Reshaping a nanobody against an acyl carrier protein

The target is an acyl carrier protein from Streptosporangiaceae: MQKFTLDDLKRVVGKCLGASEAAELTEESADTPFEKLGLDSLARYEVVTVIQEELRLPIPDDDVDQMATARMVLDYVNGRLAGVAP

The starting nanobody is: QVQLQESGGGLVQAGGSLRLSCAASGRTSGIIREGWFRKAPGKEREFVAAINLSRGSTYYADSVKGRFAFSRDNAKNTVYLQMNSLKPEDTAVYYCVAIQRPGGSRDGRDYIEYWGQGTQVTVSS

Folding the sequences together gives this model.
Amino acid sequence: MQKFTLDDLKRVVGKCLGASEAAELTEESADTPFEKLGLDSLARYEVVTVIQEELRLPIPDDDVDQMATARMVLDYVNGRLAGVAP
Amino acid sequence: QVQLQESGGGLVQAGGSLRLSCAASGRTSGIIREGWFRKAPGKEREFVAAINLSRGSTYYADSVKGRFAFSRDNAKNTVYLQMNSLKPEDTAVYYCVAIQRPGGSRDGRDYIEYWGQGTQVTVSS
Repeated sequence: MQKFTLDDLKRVVGKCLGASEAAELTEESADTPFEKLGLDSLARYEVVTVIQEELRLPIPDDDVDQMATARMVLDYVNGRLAGVAP
Repeated sequence: QVQLQESGGGLVQAGGSLRLSCAASGRTSGIIREGWFRKAPGKEREFVAAINLSRGSTYYADSVKGRFAFSRDNAKNTVYLQMNSLKPEDTAVYYCVAIQRPGGSRDGRDYIEYWGQGTQVTVSS
């Protein structure tokens, strides 16, 4: 099972938003809230939607609301991938 | 400055349909995403649907997938939300939102969010 990495998240953000937004995601910014990195109120839902589609991993909207940083997204997704989905 | 005007709300019976509109006016260049949130009494505002105008892709909350469809008329700067198979739990004030990125942004953190005044949707059982 492949791990979902920061580079994977940067790729998805670049696909959805653009290279400038993807460049804001670094190890140094992984705990910085998305709104401080230029991710607007709609961007988070778009990024997570693409992740759900690529990984075939359903993510409830309430869980999306709680993932305010890149690290939270990575930890959530990798925790889900480590657990066997039906 | 961008102004958003919602319309199309109303009262409908469960199983029915409504089409919401959101017309954008003013300095609309640089709008990159448009979408809908809704607020029911006693509940937090929740995401409904949106479009990425650069990619043309649409995305939806799980609770509305398969029932709601997002579309846009570029000539009118208007987005639409077709709401089918409506349920009483869809009752809410629906807000249009637009995200504008001013030209010349250098770091991806500059954007402006505009919100409409809301349109009431009531679904009776």

Residues are numbered sequentially along each chain, not by an antibody scheme. Structures and outcomes are all computed, so every statement about binding is a prediction.

The nanobody starts with F37, F47, A50, V97 and I99 gathered around target L42, and Y59 lying across the same helix. Its R33 and R55 form salt bridges with target D40 and E46, while CDR3 follows the target loop from G38 to S41. Each variant is compared with the template, the best design so far.

1. G35R/N52H/Y59E/Y111R. G35 grazes target L42, N52 hydrogen-bonds to target C16 and E46, Y59 rests on target Y45, E46 and T49, and Y111 covers target G38 to D40. The variant is predicted to be strongly deleterious, with no reliable pose. Arginine may crowd L42, or glutamate may repel E46, but the effects cannot be separated.

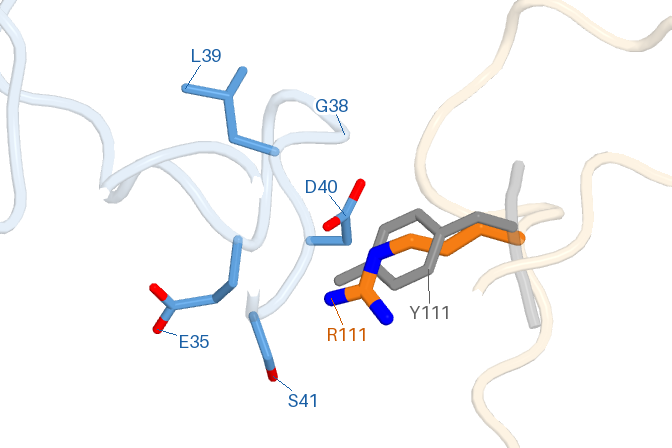
Y111R near target G38, L39 and D40, with the old side chain gray, the new one orange and target residues blue. The close-ups each come from a single predicted structure, whose polar contacts are dashed; a bond that most other predictions lack is treated as absent in the text.

2. Y59F/Y111H. These tyrosines lie on the target's Y45 helix and G38 loop, respectively. The pair is predicted to be beneficial and enters the template. F59 keeps the same packing, suggesting that the hydroxyl is dispensable, while H111 adds a hydrogen bond to the target G38 backbone. Binder R33 also gains a salt bridge to target E46, although I99 loses target L42. Either substitution could account for the gain.

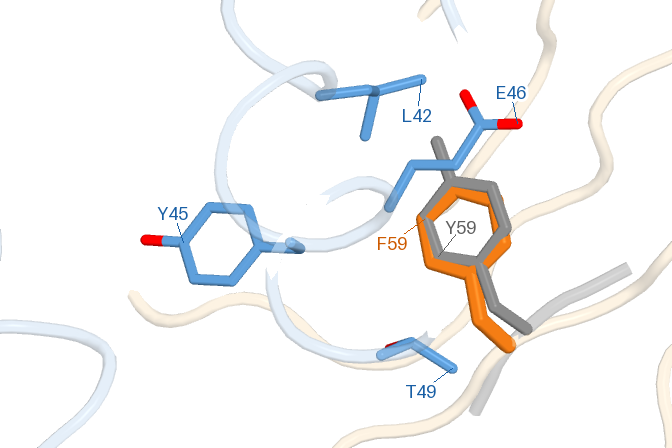
Y59F beside target Y45, E46 and T49.

3. R33H/A50W/H111K. R33 bridges target D40 and E46, both R33 and A50 touch target L42, and H111 bonds to target G38. By the model, this variant is far less likely to bind, and its placement is uncertain. One possibility is that tryptophan overfills the space alanine leaves for L42.

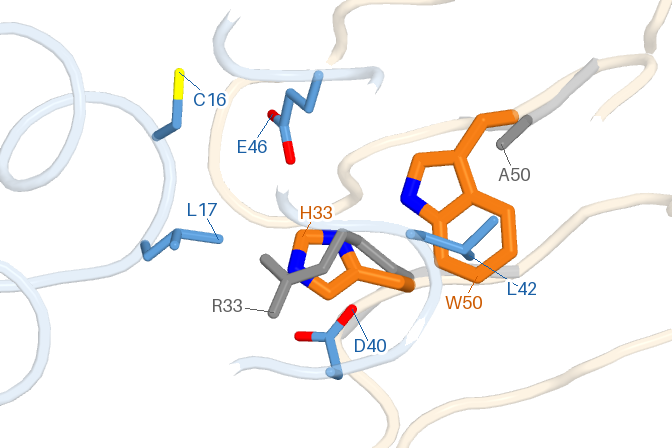
R33H and A50W near target D40, L42 and E46.

4. R33A/N52T/G108S. R33 and N52 both engage target E46, and the G108 backbone bonds to target S20. The combination is predicted to be very harmful, and no dependable complex emerges. Alanine cannot hydrogen-bond through its side chain, so target D40 and E46 may lose a needed partner.

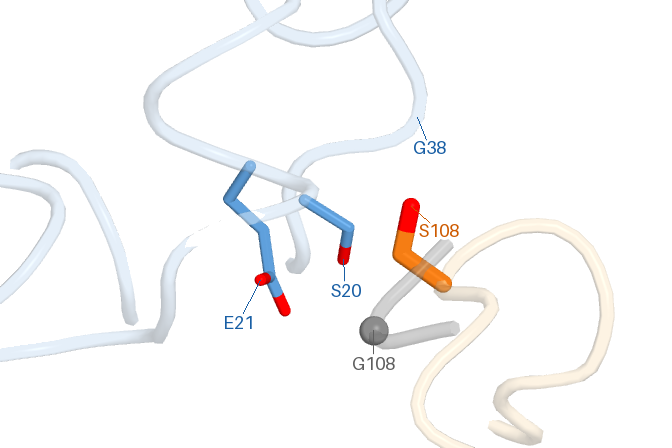
G108S near target S20, E21 and G38.

5. R33V/R55I/D107E. Both arginines form salt bridges with target E46, and D107 bonds to target S20. The prediction is again strongly deleterious, without a settled pose. Putting two hydrocarbon side chains against an acidic patch plausibly leaves its charges uncompensated.

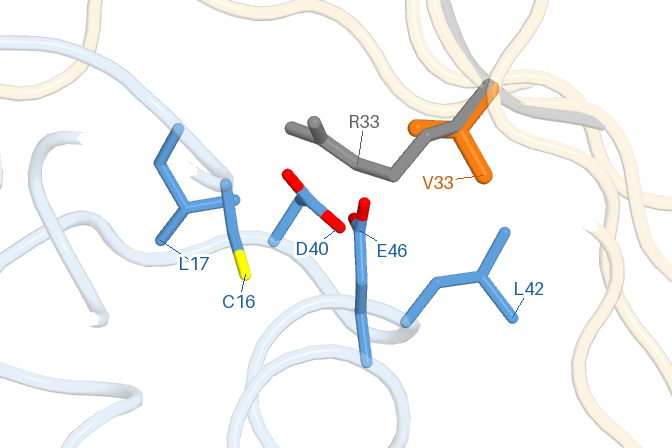
R33V near target D40, L42 and E46.

6. S54R/S57T/V97I. S54 has no lasting target contact, S57 brushes target E46, and V97 sits against target L42. This variant is more likely to bind, by the model, and becomes the template. R54 reaches the target L17 backbone with a hydrogen bond, T57 remains marginal, and I97 stays on L42. The longer reach of arginine and a snugger fit from isoleucine may each contribute.

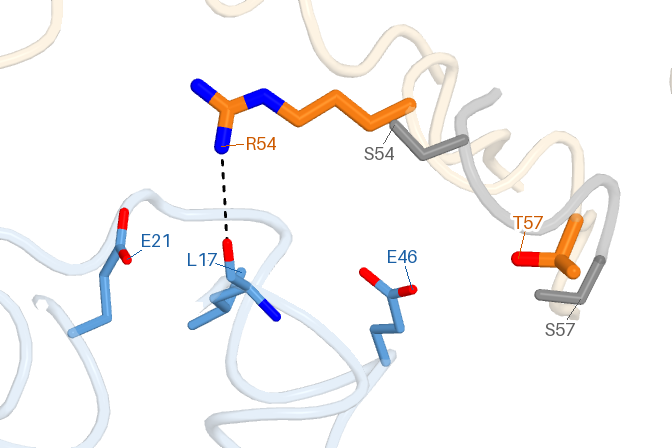
S54R and S57T with target L17, E21 and E46.

7. G35I/R101G/R109E. G35 lies just beside target L42, while R101 and R109 pair with target E21 and E24. The set is predicted to be severely harmful and yields no trustworthy pose. Deleting one positive charge and reversing another probably suits these glutamates poorly, and isoleucine may also crowd L42.

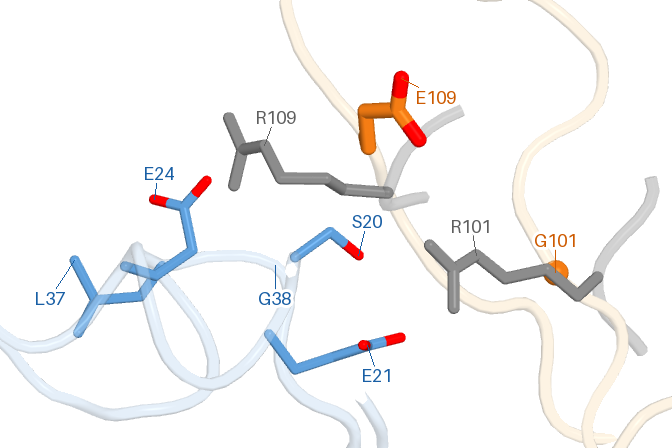
R109E and R101G near target E21 and E24.

8. I97F/E113Y. I97 contacts target L42, and E113 hydrogen-bonds to both the backbone and side chain of target S41. The model makes binding much less likely and cannot place the nanobody with confidence. The rings may be too bulky here, and tyrosine cannot reproduce a carboxylate's hydrogen bonds.

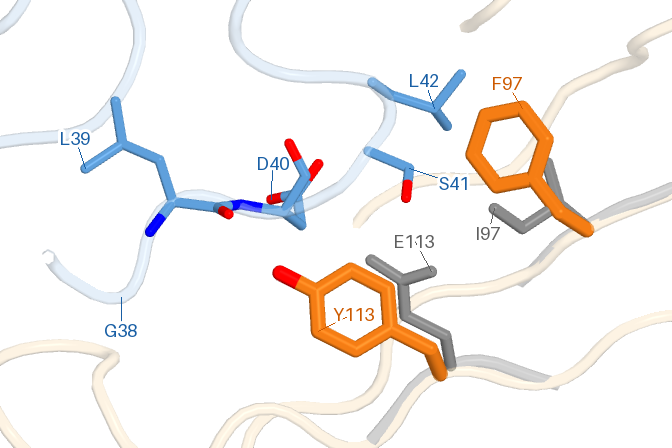
E113Y and I97F near target S41 and L42.

9. I31L/R33H/N52S/D107S. I31 and D107 have no stable contacts in the current template. R33 engages target D40, L42 and E46, and N52 bonds to target C16 and E46. The variant is predicted to be helpful, and all four substitutions are carried forward. H33 hydrogen-bonds to both acids and still touches L42, while S52 keeps only E46. L31 remains out of contact and S107 skims target S20. Compact donors may fit this patch better. Evidently R33H alone does not explain variant 3.

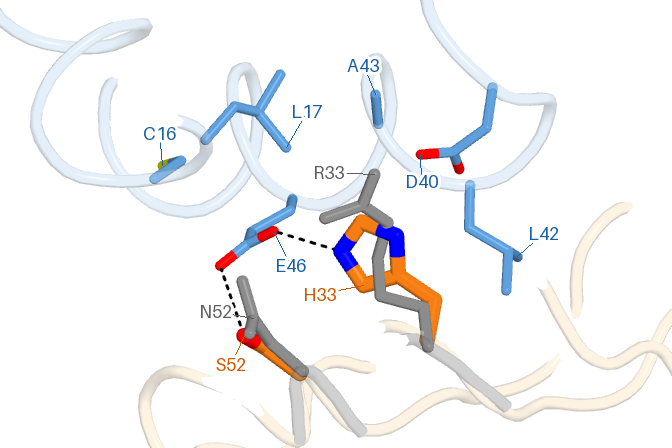
R33H and N52S with target D40, L42 and E46.

10. G56D/I112D. Neither original residue has a persistent contact with the target. The pair is predicted to be neutral, and the template stands. Neither aspartate finds a target partner, which probably explains why the added charge is tolerated.

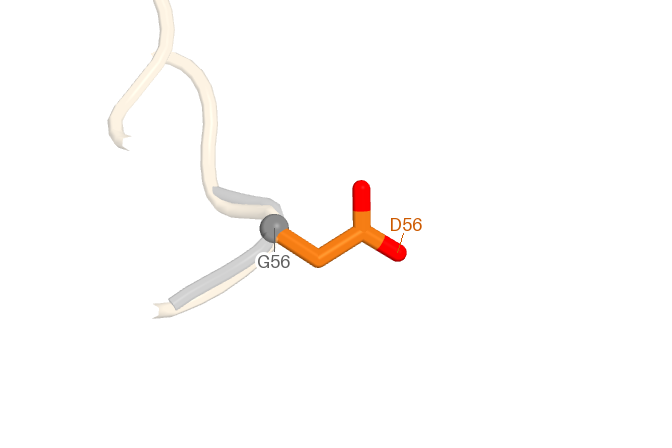
G56D, with no target residue close enough to draw.

11. G56D/P102L. Like G56, P102 makes no steady contact. These substitutions are predicted to be harmless but bring no gain, so they are not kept. L102 also stays off the target, suggesting that a CDR position need not be part of the interface.

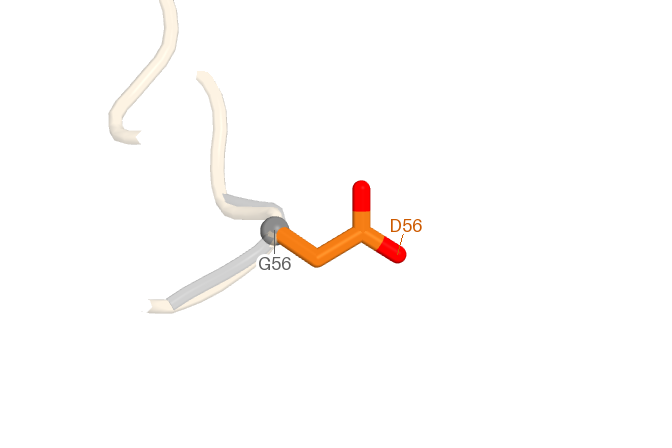
G56D, without nearby target residues.

12. G56D/P102L/I112D. The same three noncontacting positions change together. By the model, binding is about as likely as before, and the template is unchanged. No new residue engages the target, and combining them reveals no hidden benefit.

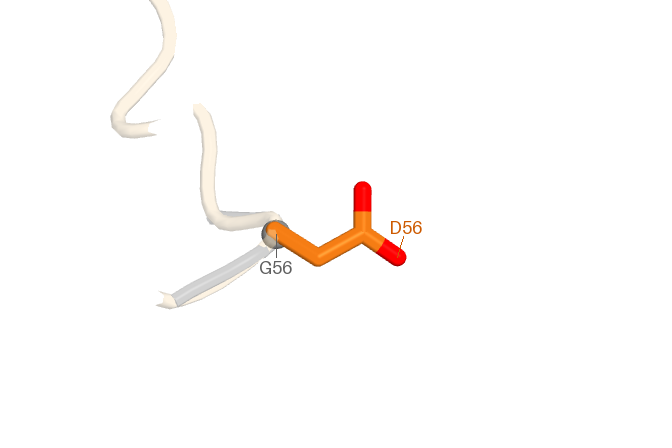
G56D, shown with no target residue in range.

13. I32V/S52K/R54W/F59Q. I32 grazes target D40, S52 bonds to target E46, R54 holds target L17, and F59 covers the target's Y45 helix. The result is predicted to be highly deleterious, with the pose unresolved. Lysine could complement E46 in charge yet be too long, while glutamine gives up the ring's broad packing surface.

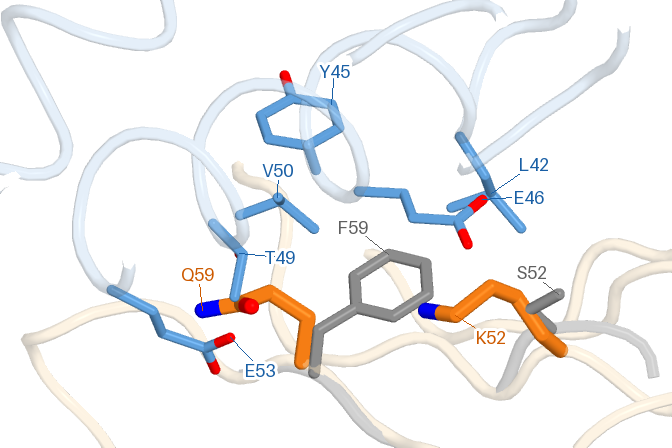
F59Q and S52K near target Y45, E46 and T49.

14. S52N/I97L/G108D. S52 bonds to target E46, I97 meets target L42, and G108 lightly touches target E21 and G38. This variant is predicted to be harmful. N52 regains the target C16 backbone, L97 stays on L42, and D108 bonds to target S20, while binder F37 loses target S41. The added hydrogen bonds evidently do not ensure a gain. Leucine's different branching or an aspartate near E21 might offset them.

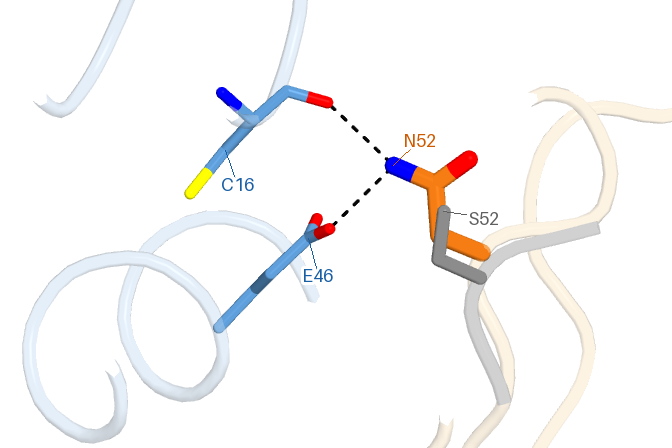
S52N with target C16 and E46.

15. S52N/F59Y/S107D. S52 contacts target E46, F59 lies on the same helix, and S107 skims target S20. Restoring these starting residues makes binding less likely, by the model. N52 again reaches target C16, while Y59 and D107 contact what their predecessors did. The contacts do not explain the decline, though both variants that restore N52 fare worse.

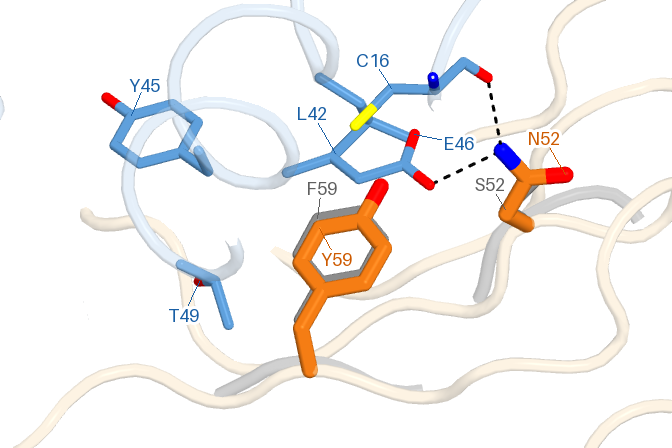
F59Y and S52N with target C16, Y45, E46 and T49.

16. S29F/H33R/F59Y/H111K. S29 is out of contact, H33 bonds to target D40 and E46, F59 rests on target Y45, E46 and T49, and H111 bonds to target G38. The variant is predicted to be strongly deleterious, although it keeps a defined pose. F29 touches nothing steadily, Y59 packs as before, and K111 adds salt bridges to target E21 and D40. R33 pairs with D40 and touches target L17 but loses E46. That loss, or crowding of long cations around D40, may outweigh the new salt bridges.

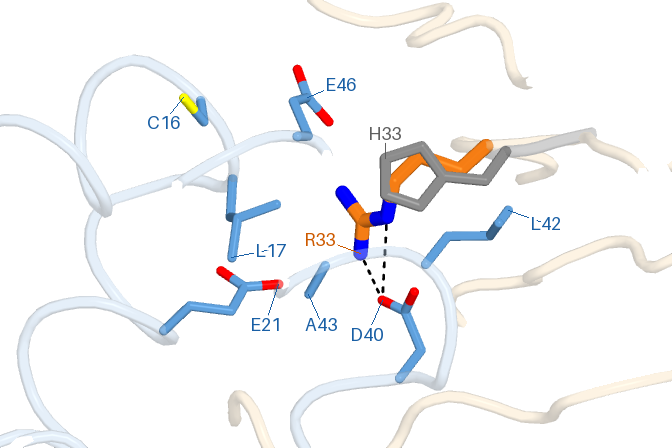
H33R with target L17, D40, L42 and E46.

17. I32V/F59E. I32 makes glancing contact with target D40, and F59 spans target Y45, E46 and T49. The pair is predicted to be very harmful, leaving no credible pose. F59E is the likelier cause, since it replaces a packed ring with a negative charge beside E46, but it is never tested alone.

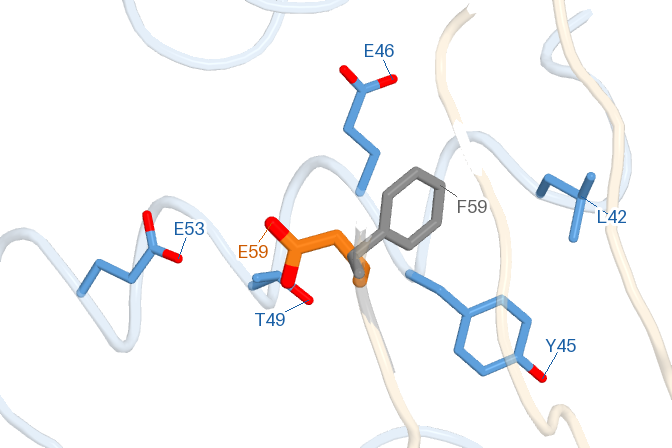
F59E near target Y45, E46 and T49.

The best design overall is variant 9, which carries I31L/R33H/N52S/S54R/S57T/Y59F/V97I/D107S/Y111H. It has a confidently modelled interface and is predicted to be far more likely to bind than the start.

Its sequence is: QVQLQESGGGLVQAGGSLRLSCAASGRTSGLIHEGWFRKAPGKEREFVAAISLRRGTTFYADSVKGRFAFSRDNAKNTVYLQMNSLKPEDTAVYYCIAIQRPGGSRSGRDHIEYWGQGTQVTVSS

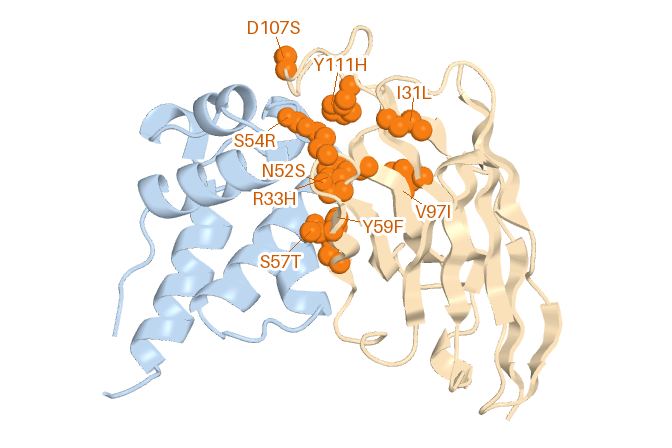
The final complex, with the target pale blue, the nanobody pale orange and side chains that differ from the start as orange spheres.

Against this target, the predictions favor a close hydrophobic fit around L42, supplied by binder F37, F47, A50 and I97, with F59 across target Y45, E46 and T49. At the polar rim, they favor compact hydrogen-bonding side chains: H33 for target D40 and E46, S52 for E46, and H111 for the G38 backbone. Binder E113 holds target S41, R54 reaches the target L17 backbone, and R55, R101 and R109 answer target E46, E21 and E24.

The predictions argue against bulk at binder positions 35, 50 and 97, a nonpolar residue at 33, a nonaromatic polar residue at 59, long cations at 111, and removal of the arginines facing target glutamates. The substitutions tried at 56, 102 and 112 make little difference. Because substitutions always come in groups, these preferences are inferences, and extra hydrogen bonds or salt bridges do not by themselves promise better predicted binding.